Researcher: The site on bacterial nitrogen regulatory protein P-II 2 mixes exposed hydrophobic side chains with charges and loop backbone. How can a binder cover the greasy parts while satisfying the polar ones?

The target is: MQLVTAIIQPFMVDRLTRALRKANVPGYTVIDVEGSVNVADEPVSAMPRVRVDVAVNDARADEVMEIMANTVRTHQKGDGIVYAIPISRFVHIETGKADMKALE

The starting 94-residue minibinder is: GSLKLVKELLDLLSKFPPENVQDIAAHYAKKFGGVDPDKVTPLSFFGAMSDKVLNKLINYVKKNKETVTINSVGNLVYKLNKEYPDDVDWSLIN

Structure prediction before any mutation:
Amino acid sequence: MQLVTAIIQPFMVDRLTRALRKANVPGYTVIDVEGSVNVADEPVSAMPRVRVDVAVNDARADEVMEIMANTVRTHQKGDGIVYAIPISRFVHIETGKADMKALE
Amino acid sequence: GSLKLVKELLDLLSKFPPENVQDIAAHYAKKFGGVDPDKVTPLSFFGAMSDKVLNKLINYVKKNKETVTINSVGNLVYKLNKEYPDDVDWSLIN
Repeated sequence: MQLVTAIIQPFMVDRLTRALRKANVPGYTVIDVEGSVNVADEPVSAMPRVRVDVAVNDARADEVMEIMANTVRTHQKGDGIVYAIPISRFVHIETGKADMKALE
Repeated sequence: GSLKLVKELLDLLSKFPPENVQDIAAHYAKKFGGVDPDKVTPLSFFGAMSDKVLNKLINYVKKNKETVTINSVGNLVYKLNKEYPDDVDWSLIN
């Protein structure tokens, strides 16, 4: 399983979550964060961002990454990043299941 | 704010995808004004701003034509709504 994470502009969050629901990815987490990019030339200030986390099966990780990136891409500075990291152990708390069938 | 300034700002932003201008308007009207995002248009959102705030946006876009992005516009909208909360009349968005 992979944790797919996007760090995006706040105003893109509703567009992204709609795209995830359309792709049958009903489970996501939205976190308000602050971040900066390449602080060497500018002071670190509170730059609002949104982190969106999606836990998916390995087979869907590339699809979900592509959906998230394509949905928020403007080809301009500040579009953000998307990455995936392996989840070593997973439990769906409601069902006790250790796989993605409970998230489908 | 005045219709003249709102139309000037929207014309300056017309080089960006209109859906992303809508995204900015809907998101920040909800965030700062508690407004239903489905009732928000770019015209109503920027129309709710004072002429002072509209001029700050217009001057930023004009001065930074070569470097301005939809993301930098979104950031400035956030900052101006945070710094000048009394310069936006959310009741104007029906």

Modeller: Every structure and binding outcome here is a computed prediction, with no experimental measurement behind it. Each variant is compared with the template, the best binder so far.

Researcher: Take N to I at position 20, I to L at 24, N to Y at 71 and G to V at 74.

Modeller: Binder N71 hydrogen-bonds to target D79 and the K77 backbone, I24 rests on target F11, and N20 and G74 only graze the site. The variant is predicted to impair binding severely. No reliable pose emerges; losing N71's bonds may contribute, but the mutations cannot be separated.

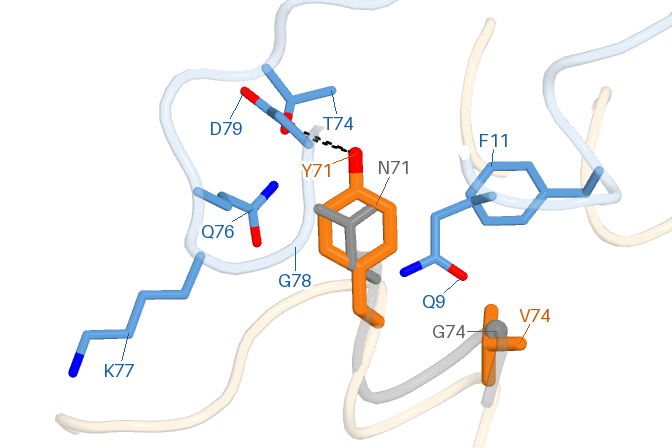
N to Y at position 71 and G to V at 74, with old side chains gray, new ones orange, and target residues including F11, K77 and D79 blue. These views use one predicted model apiece and draw its polar contacts as dashes; only those that persist from model to model count as bonds in the text.

Researcher: What about E to A at position 19, D to E at 23, and I to V at both 24 and 70?

Modeller: Binder E19 touches target R15, which forms a salt bridge with binder D23. The isoleucines meet target F11, T74 and Q76. These mutations are predicted to diminish binding greatly, leaving the binder's placement uncertain. Shorter side chains may leave gaps in the packing.

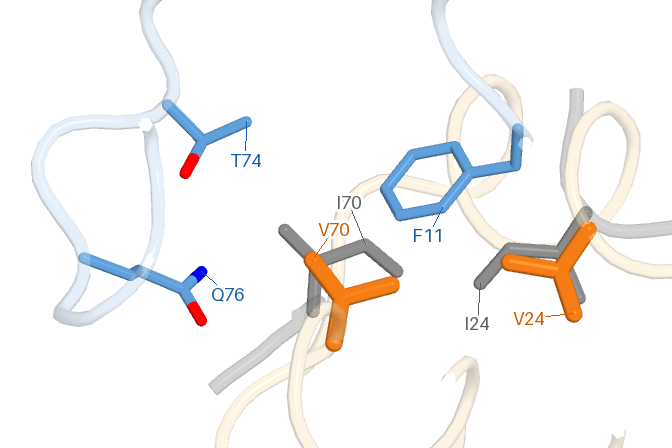
I to V at positions 70 and 24, near target F11, T74 and Q76.

Researcher: And N to D at position 75?

Modeller: Binder N75, in helix 5, lies against target M47. Aspartate is predicted to boost binding greatly, and this variant becomes the template. It keeps that contact, hydrogen-bonds to target Q9 and forms a salt bridge with target R49. The likely benefit is a complementary charge without added bulk.

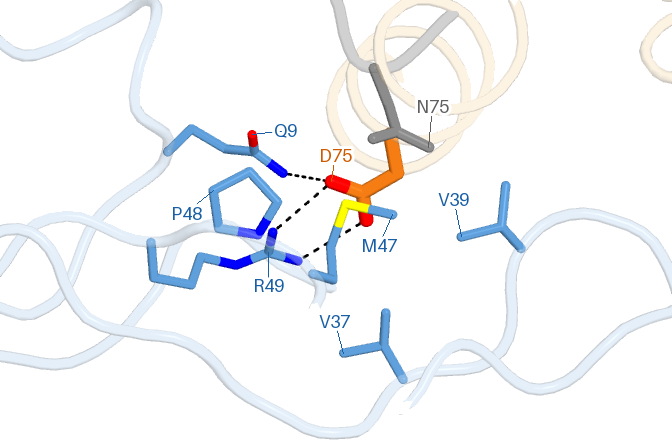
N to D at position 75, near target Q9, M47 and R49.

Researcher: Consider Y to L at position 60, T to Y at 69, I to D at 70 and N to Q at 71.

Modeller: Binder Y60 touches target A40, while the other three hold the target loop spanning T74 to D79. The combination is predicted to impair binding sharply. The pose shifts, binder Q71 moves to target V39, and binder D75 loses its bond to target Q9. The original loop contacts probably help position the binder.

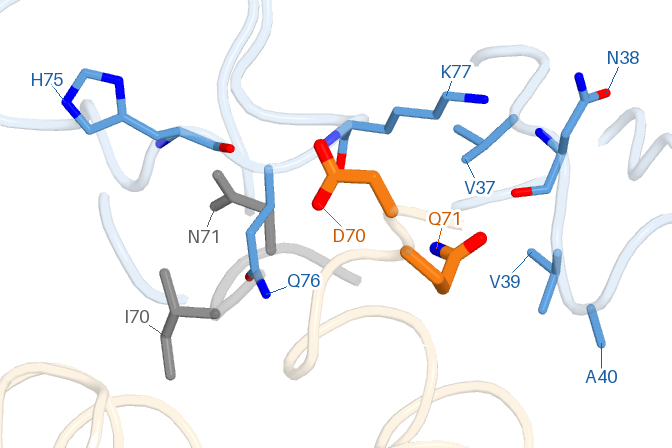
N to Q at position 71 and I to D at 70, with the old binder overlaid on the new pose near target V39, Q76 and K77.

Researcher: What does Y to R at position 28 do?

Modeller: Binder Y28, in helix 2, only brushes target P10 and F11. Arginine is predicted to diminish binding substantially. It grazes target P10, and new salt bridges appear elsewhere, so the contacts do not explain the loss.

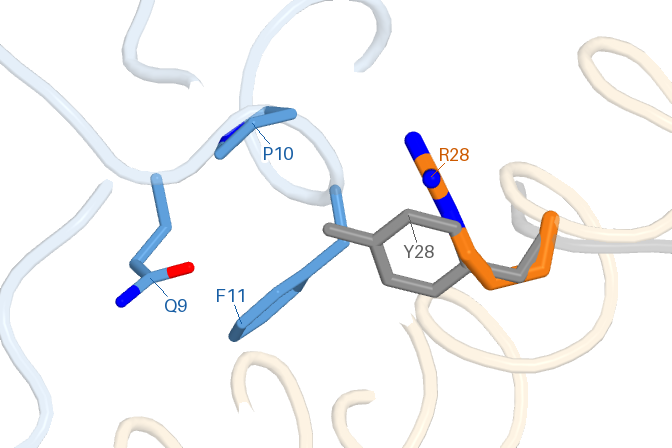
Y to R at position 28, near target Q9, P10 and F11.

Researcher: How about I to Y at positions 24 and 70, H to F at 27 and Y to W at 78?

Modeller: Binder I24 and H27 cover target F11, I70 meets target T74 and Q76, and Y78 lies on target M47 and P48. This set is predicted to impair binding heavily. No dependable complex results, perhaps because the larger rings crowd the interface.

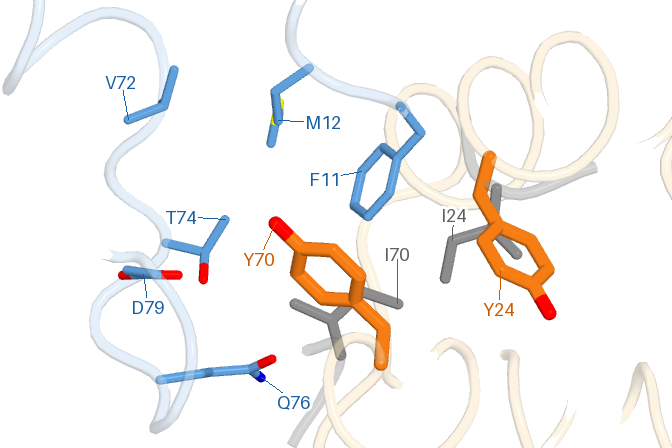
I to Y at positions 70 and 24, near target F11, T74 and Q76.

Researcher: And S to D at position 72?

Modeller: Binder S72, in helix 5, has no lasting target contact. Predicted binding stays about the same, so the template keeps serine. Aspartate finds no steady partner either.

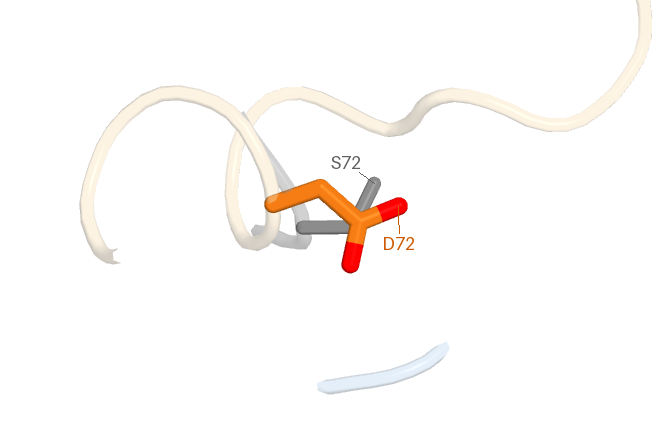
S to D at position 72, with no target residue close enough to draw.

Researcher: What about H to Y at position 27?

Modeller: Binder H27 rests on target P10 and F11. The mutation is predicted to leave binding essentially unchanged and is not kept. Tyrosine also reaches target V13, but either ring apparently serves.

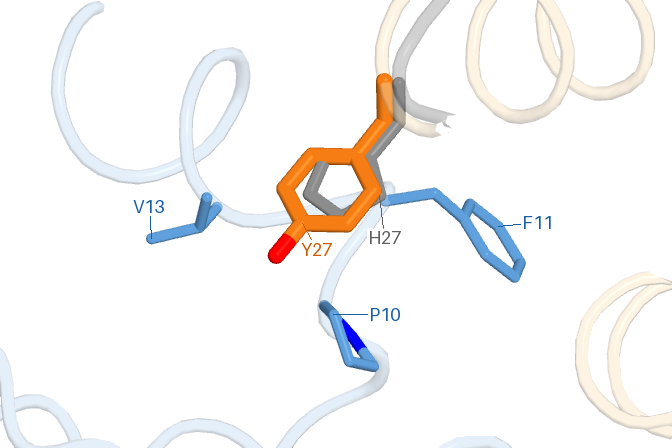
H to Y at position 27, near target P10, F11 and V13.

Researcher: How does Y to M at position 28 fare?

Modeller: The tyrosine skims target P10 and F11. Methionine is predicted to diminish binding. It makes no steady contact, and binder T69 loses its bond to the target K77 backbone. Since arginine also does poorly, the ring may help support the binder's shape.

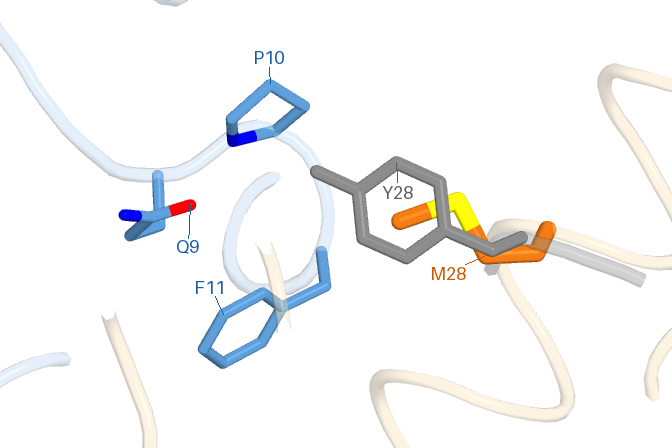
Y to M at position 28, near target Q9, P10 and F11.

Researcher: And Y to K at position 60?

Modeller: Binder Y60, in helix 4, leans on target A40. Little change in binding is predicted, and the template stands. Lysine scarcely reaches that alanine, but binder N64 and L76 now touch it, possibly compensating.

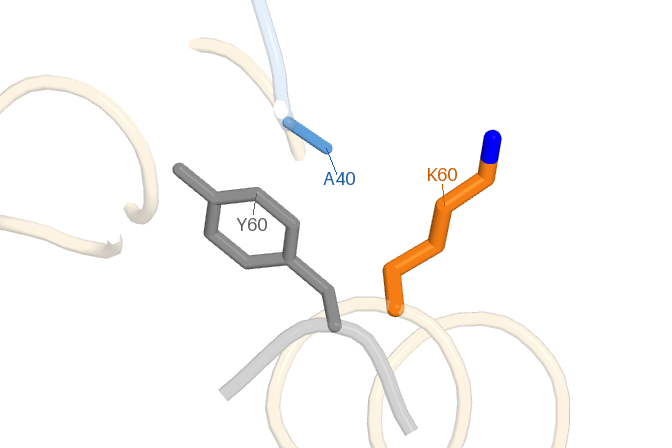
Y to K at position 60, near target A40.

Researcher: What of Y to F at position 78?

Modeller: Binder Y78 covers target M47 and P48. Binding is predicted to hold roughly steady, so tyrosine stays. Phenylalanine keeps both contacts, suggesting that the hydroxyl is dispensable.

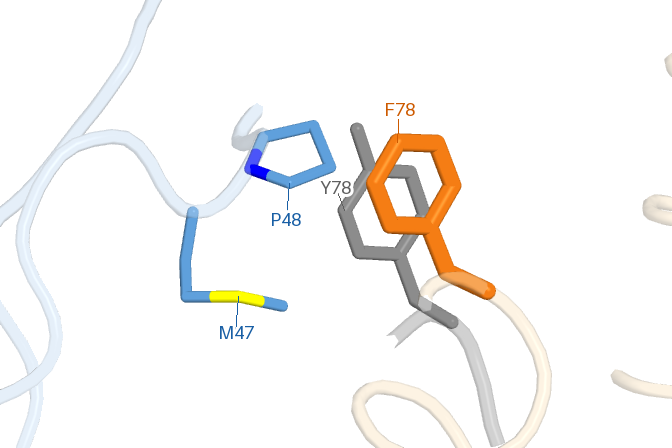
Y to F at position 78, near target M47 and P48.

Researcher: Take F to Q at position 16, E to Q at 19, I to T at 24 and D to E at 75.

Modeller: Binder F16 touches target Q76, E19 grazes target R15, I24 meets target F11, and D75 bonds to target Q9 and R49. Together the mutations are predicted to diminish binding drastically, with no trustworthy pose. Lost hydrophobic surface and a longer acid could both contribute.

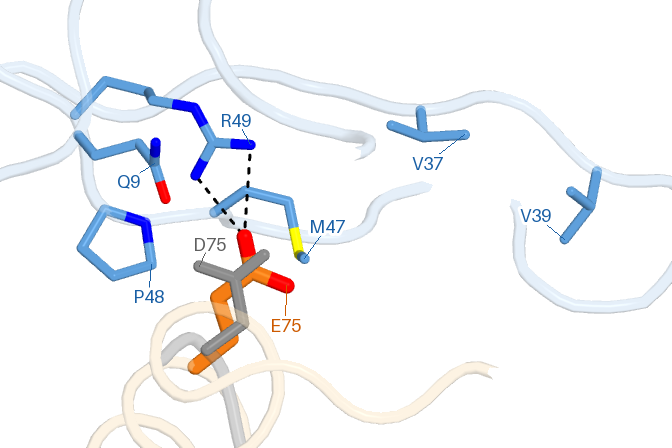
D to E at position 75, near target Q9, M47 and R49.

Researcher: What about T to Y at position 69 alone?

Modeller: Binder T69, in a loop, touches target Q76 and hydrogen-bonds to the K77 backbone. Tyrosine is predicted to impair binding. It lies against both residues without that bond, which probably needs threonine's shorter reach.

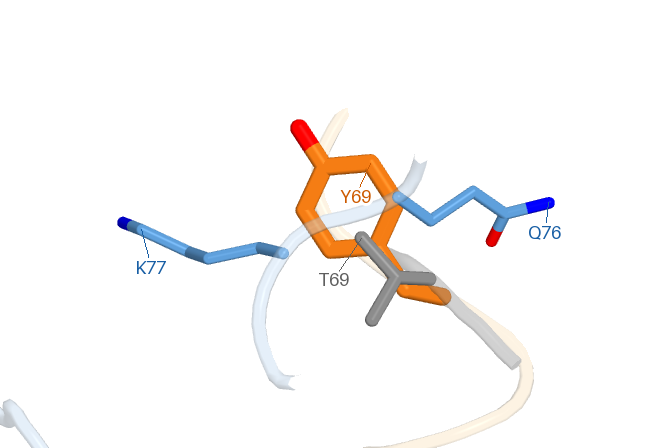
T to Y at position 69, near target Q76 and K77.

Researcher: Consider H to V at position 27, I to H at 70, Y to W at 78 and K to V at 79.

Modeller: The first three sit around target F11, Q76 and M47, respectively, while binder K79 pairs with target E42 and touches V44. The variant is predicted to impair binding markedly. Binder H70 adds hydrogen bonds to target T74 and Q76, but binder N71 and D75 lose theirs to target Q9, which may outweigh the gains.

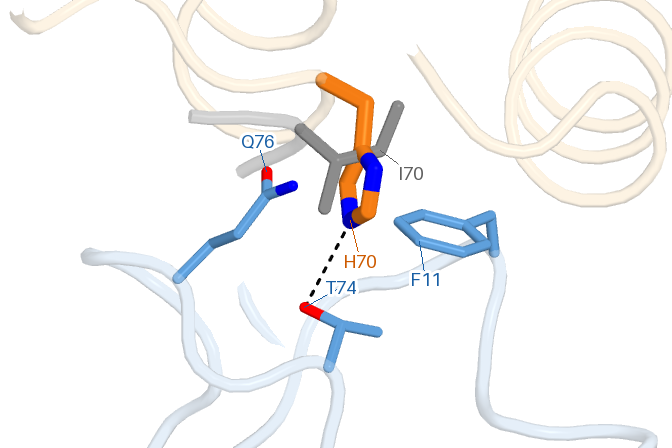
I to H at position 70, near target F11, T74 and Q76.

Researcher: And D to E at position 51?

Modeller: Binder D51, in helix 4, makes no persistent target contact. Predicted binding is much the same, and the mutation is dropped. Glutamate likewise seems too distant to matter.

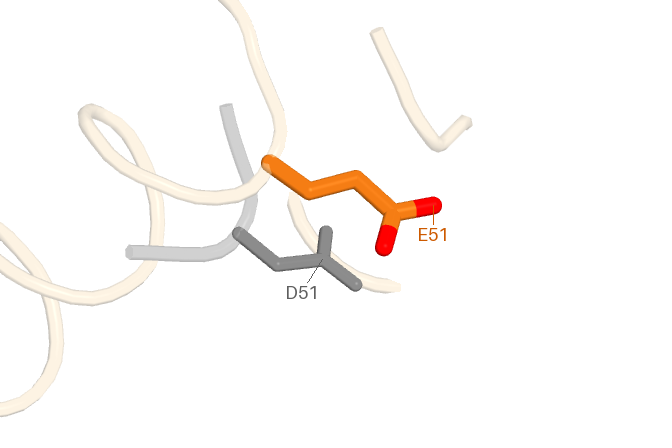
D to E at position 51, with no target residue close enough to draw.

Researcher: How about N to V at position 20, Y to K at 60, S to D at 72 and Y to F at 78?

Modeller: Binder N20 brushes target M12 and T74, Y60 meets target A40, S72 lacks a partner, and Y78 covers target M47 and P48. This combination is predicted to improve binding, and all four mutations enter the template. Binder V20 nestles against target F11 and M12, K60 pairs with target E42, D72 bonds to the target A40 backbone, and F78 preserves the ring's contacts. Valine plausibly suits its greasy neighbours, and the other three are neutral singly, but they may cooperate here.

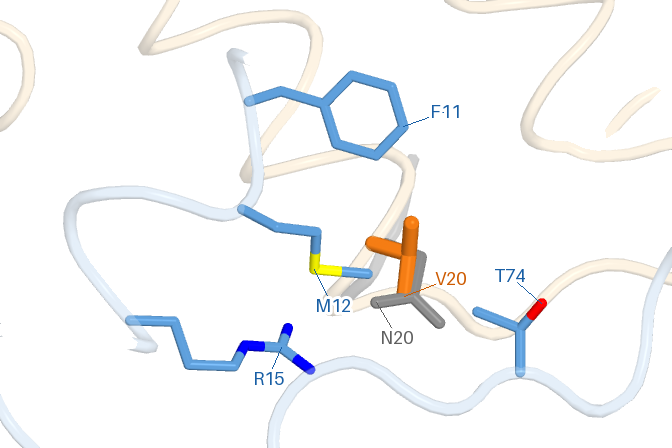
N to V at position 20, near target F11, M12, R15 and T74.

Researcher: Take E to R at position 19, V to I at 20, I to T at 24 and F to W at 78.

Modeller: Binder E19 grazes target R15, V20 and I24 share target F11, and F78 covers target M47 and P48. The set is predicted to diminish binding steeply. Binder R19 puts positive charge beside target R15, and binder I20 touches only target M12. Repulsion and thinner coverage of target F11 are plausible causes.

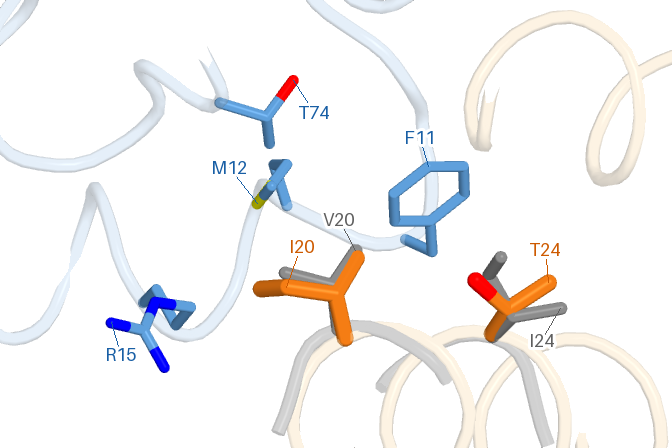
V to I at position 20 and I to T at 24, near target F11, M12 and R15.

Researcher: And K to L at position 79?

Modeller: In this template, binder K79 in helix 5 lies against target M47. Leucine is predicted to boost binding and is kept. It touches both target V39 and M47, a nonpolar pair that probably suits it better than a charged side chain.

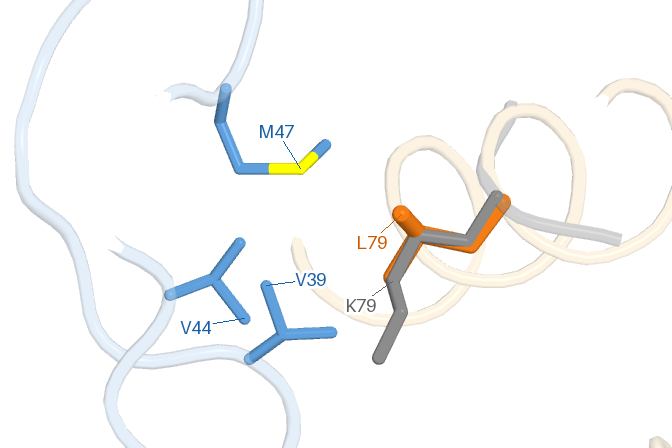
K to L at position 79, near target V39, V44 and M47.

Researcher: Which design is best overall?

Modeller: That variant, which is predicted to improve binding greatly over the start. It carries V20, K60, D72, D75, F78 and L79: GSLKLVKELLDLLSKFPPEVVQDIAAHYAKKFGGVDPDKVTPLSFFGAMSDKVLNKLINKVKKNKETVTINDVGDLVFLLNKEYPDDVDWSLIN

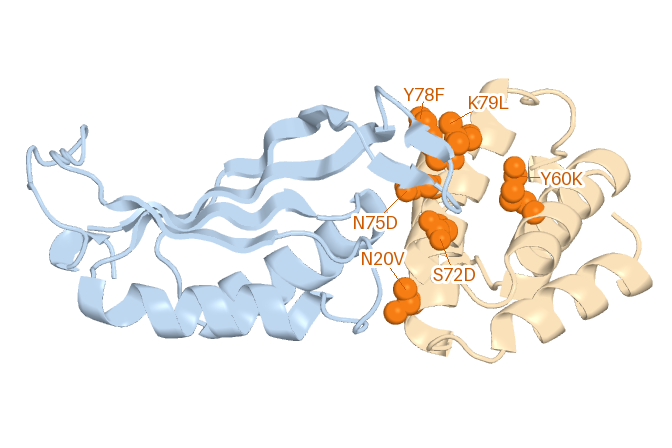
The final complex, with the target pale blue, the binder pale orange and side chains that differ from the start as orange spheres.

Researcher: So what does this target want from a binder?

Modeller: The predictions favor polar anchors flanked by hydrophobic packing. Aspartate at binder position 75 engages target Q9 and R49, while binder T69, I70 and N71 hold the target loop around K77, largely through hydrogen bonds involving backbone.

Around target F11, they favor valine at binder position 20, isoleucine at 24 and a ring at 27, with binder D23 pairing with target R15. Over target V39, M47 and P48, they favor phenylalanine or tyrosine at 78 and leucine at 79.

They argue against replacing binder Y28, despite its faint contact, or putting a bulky ring at 69. Every variant altering binder I24 or I70 is predicted to impair binding greatly, though always alongside other mutations, so the case for keeping those two is less direct.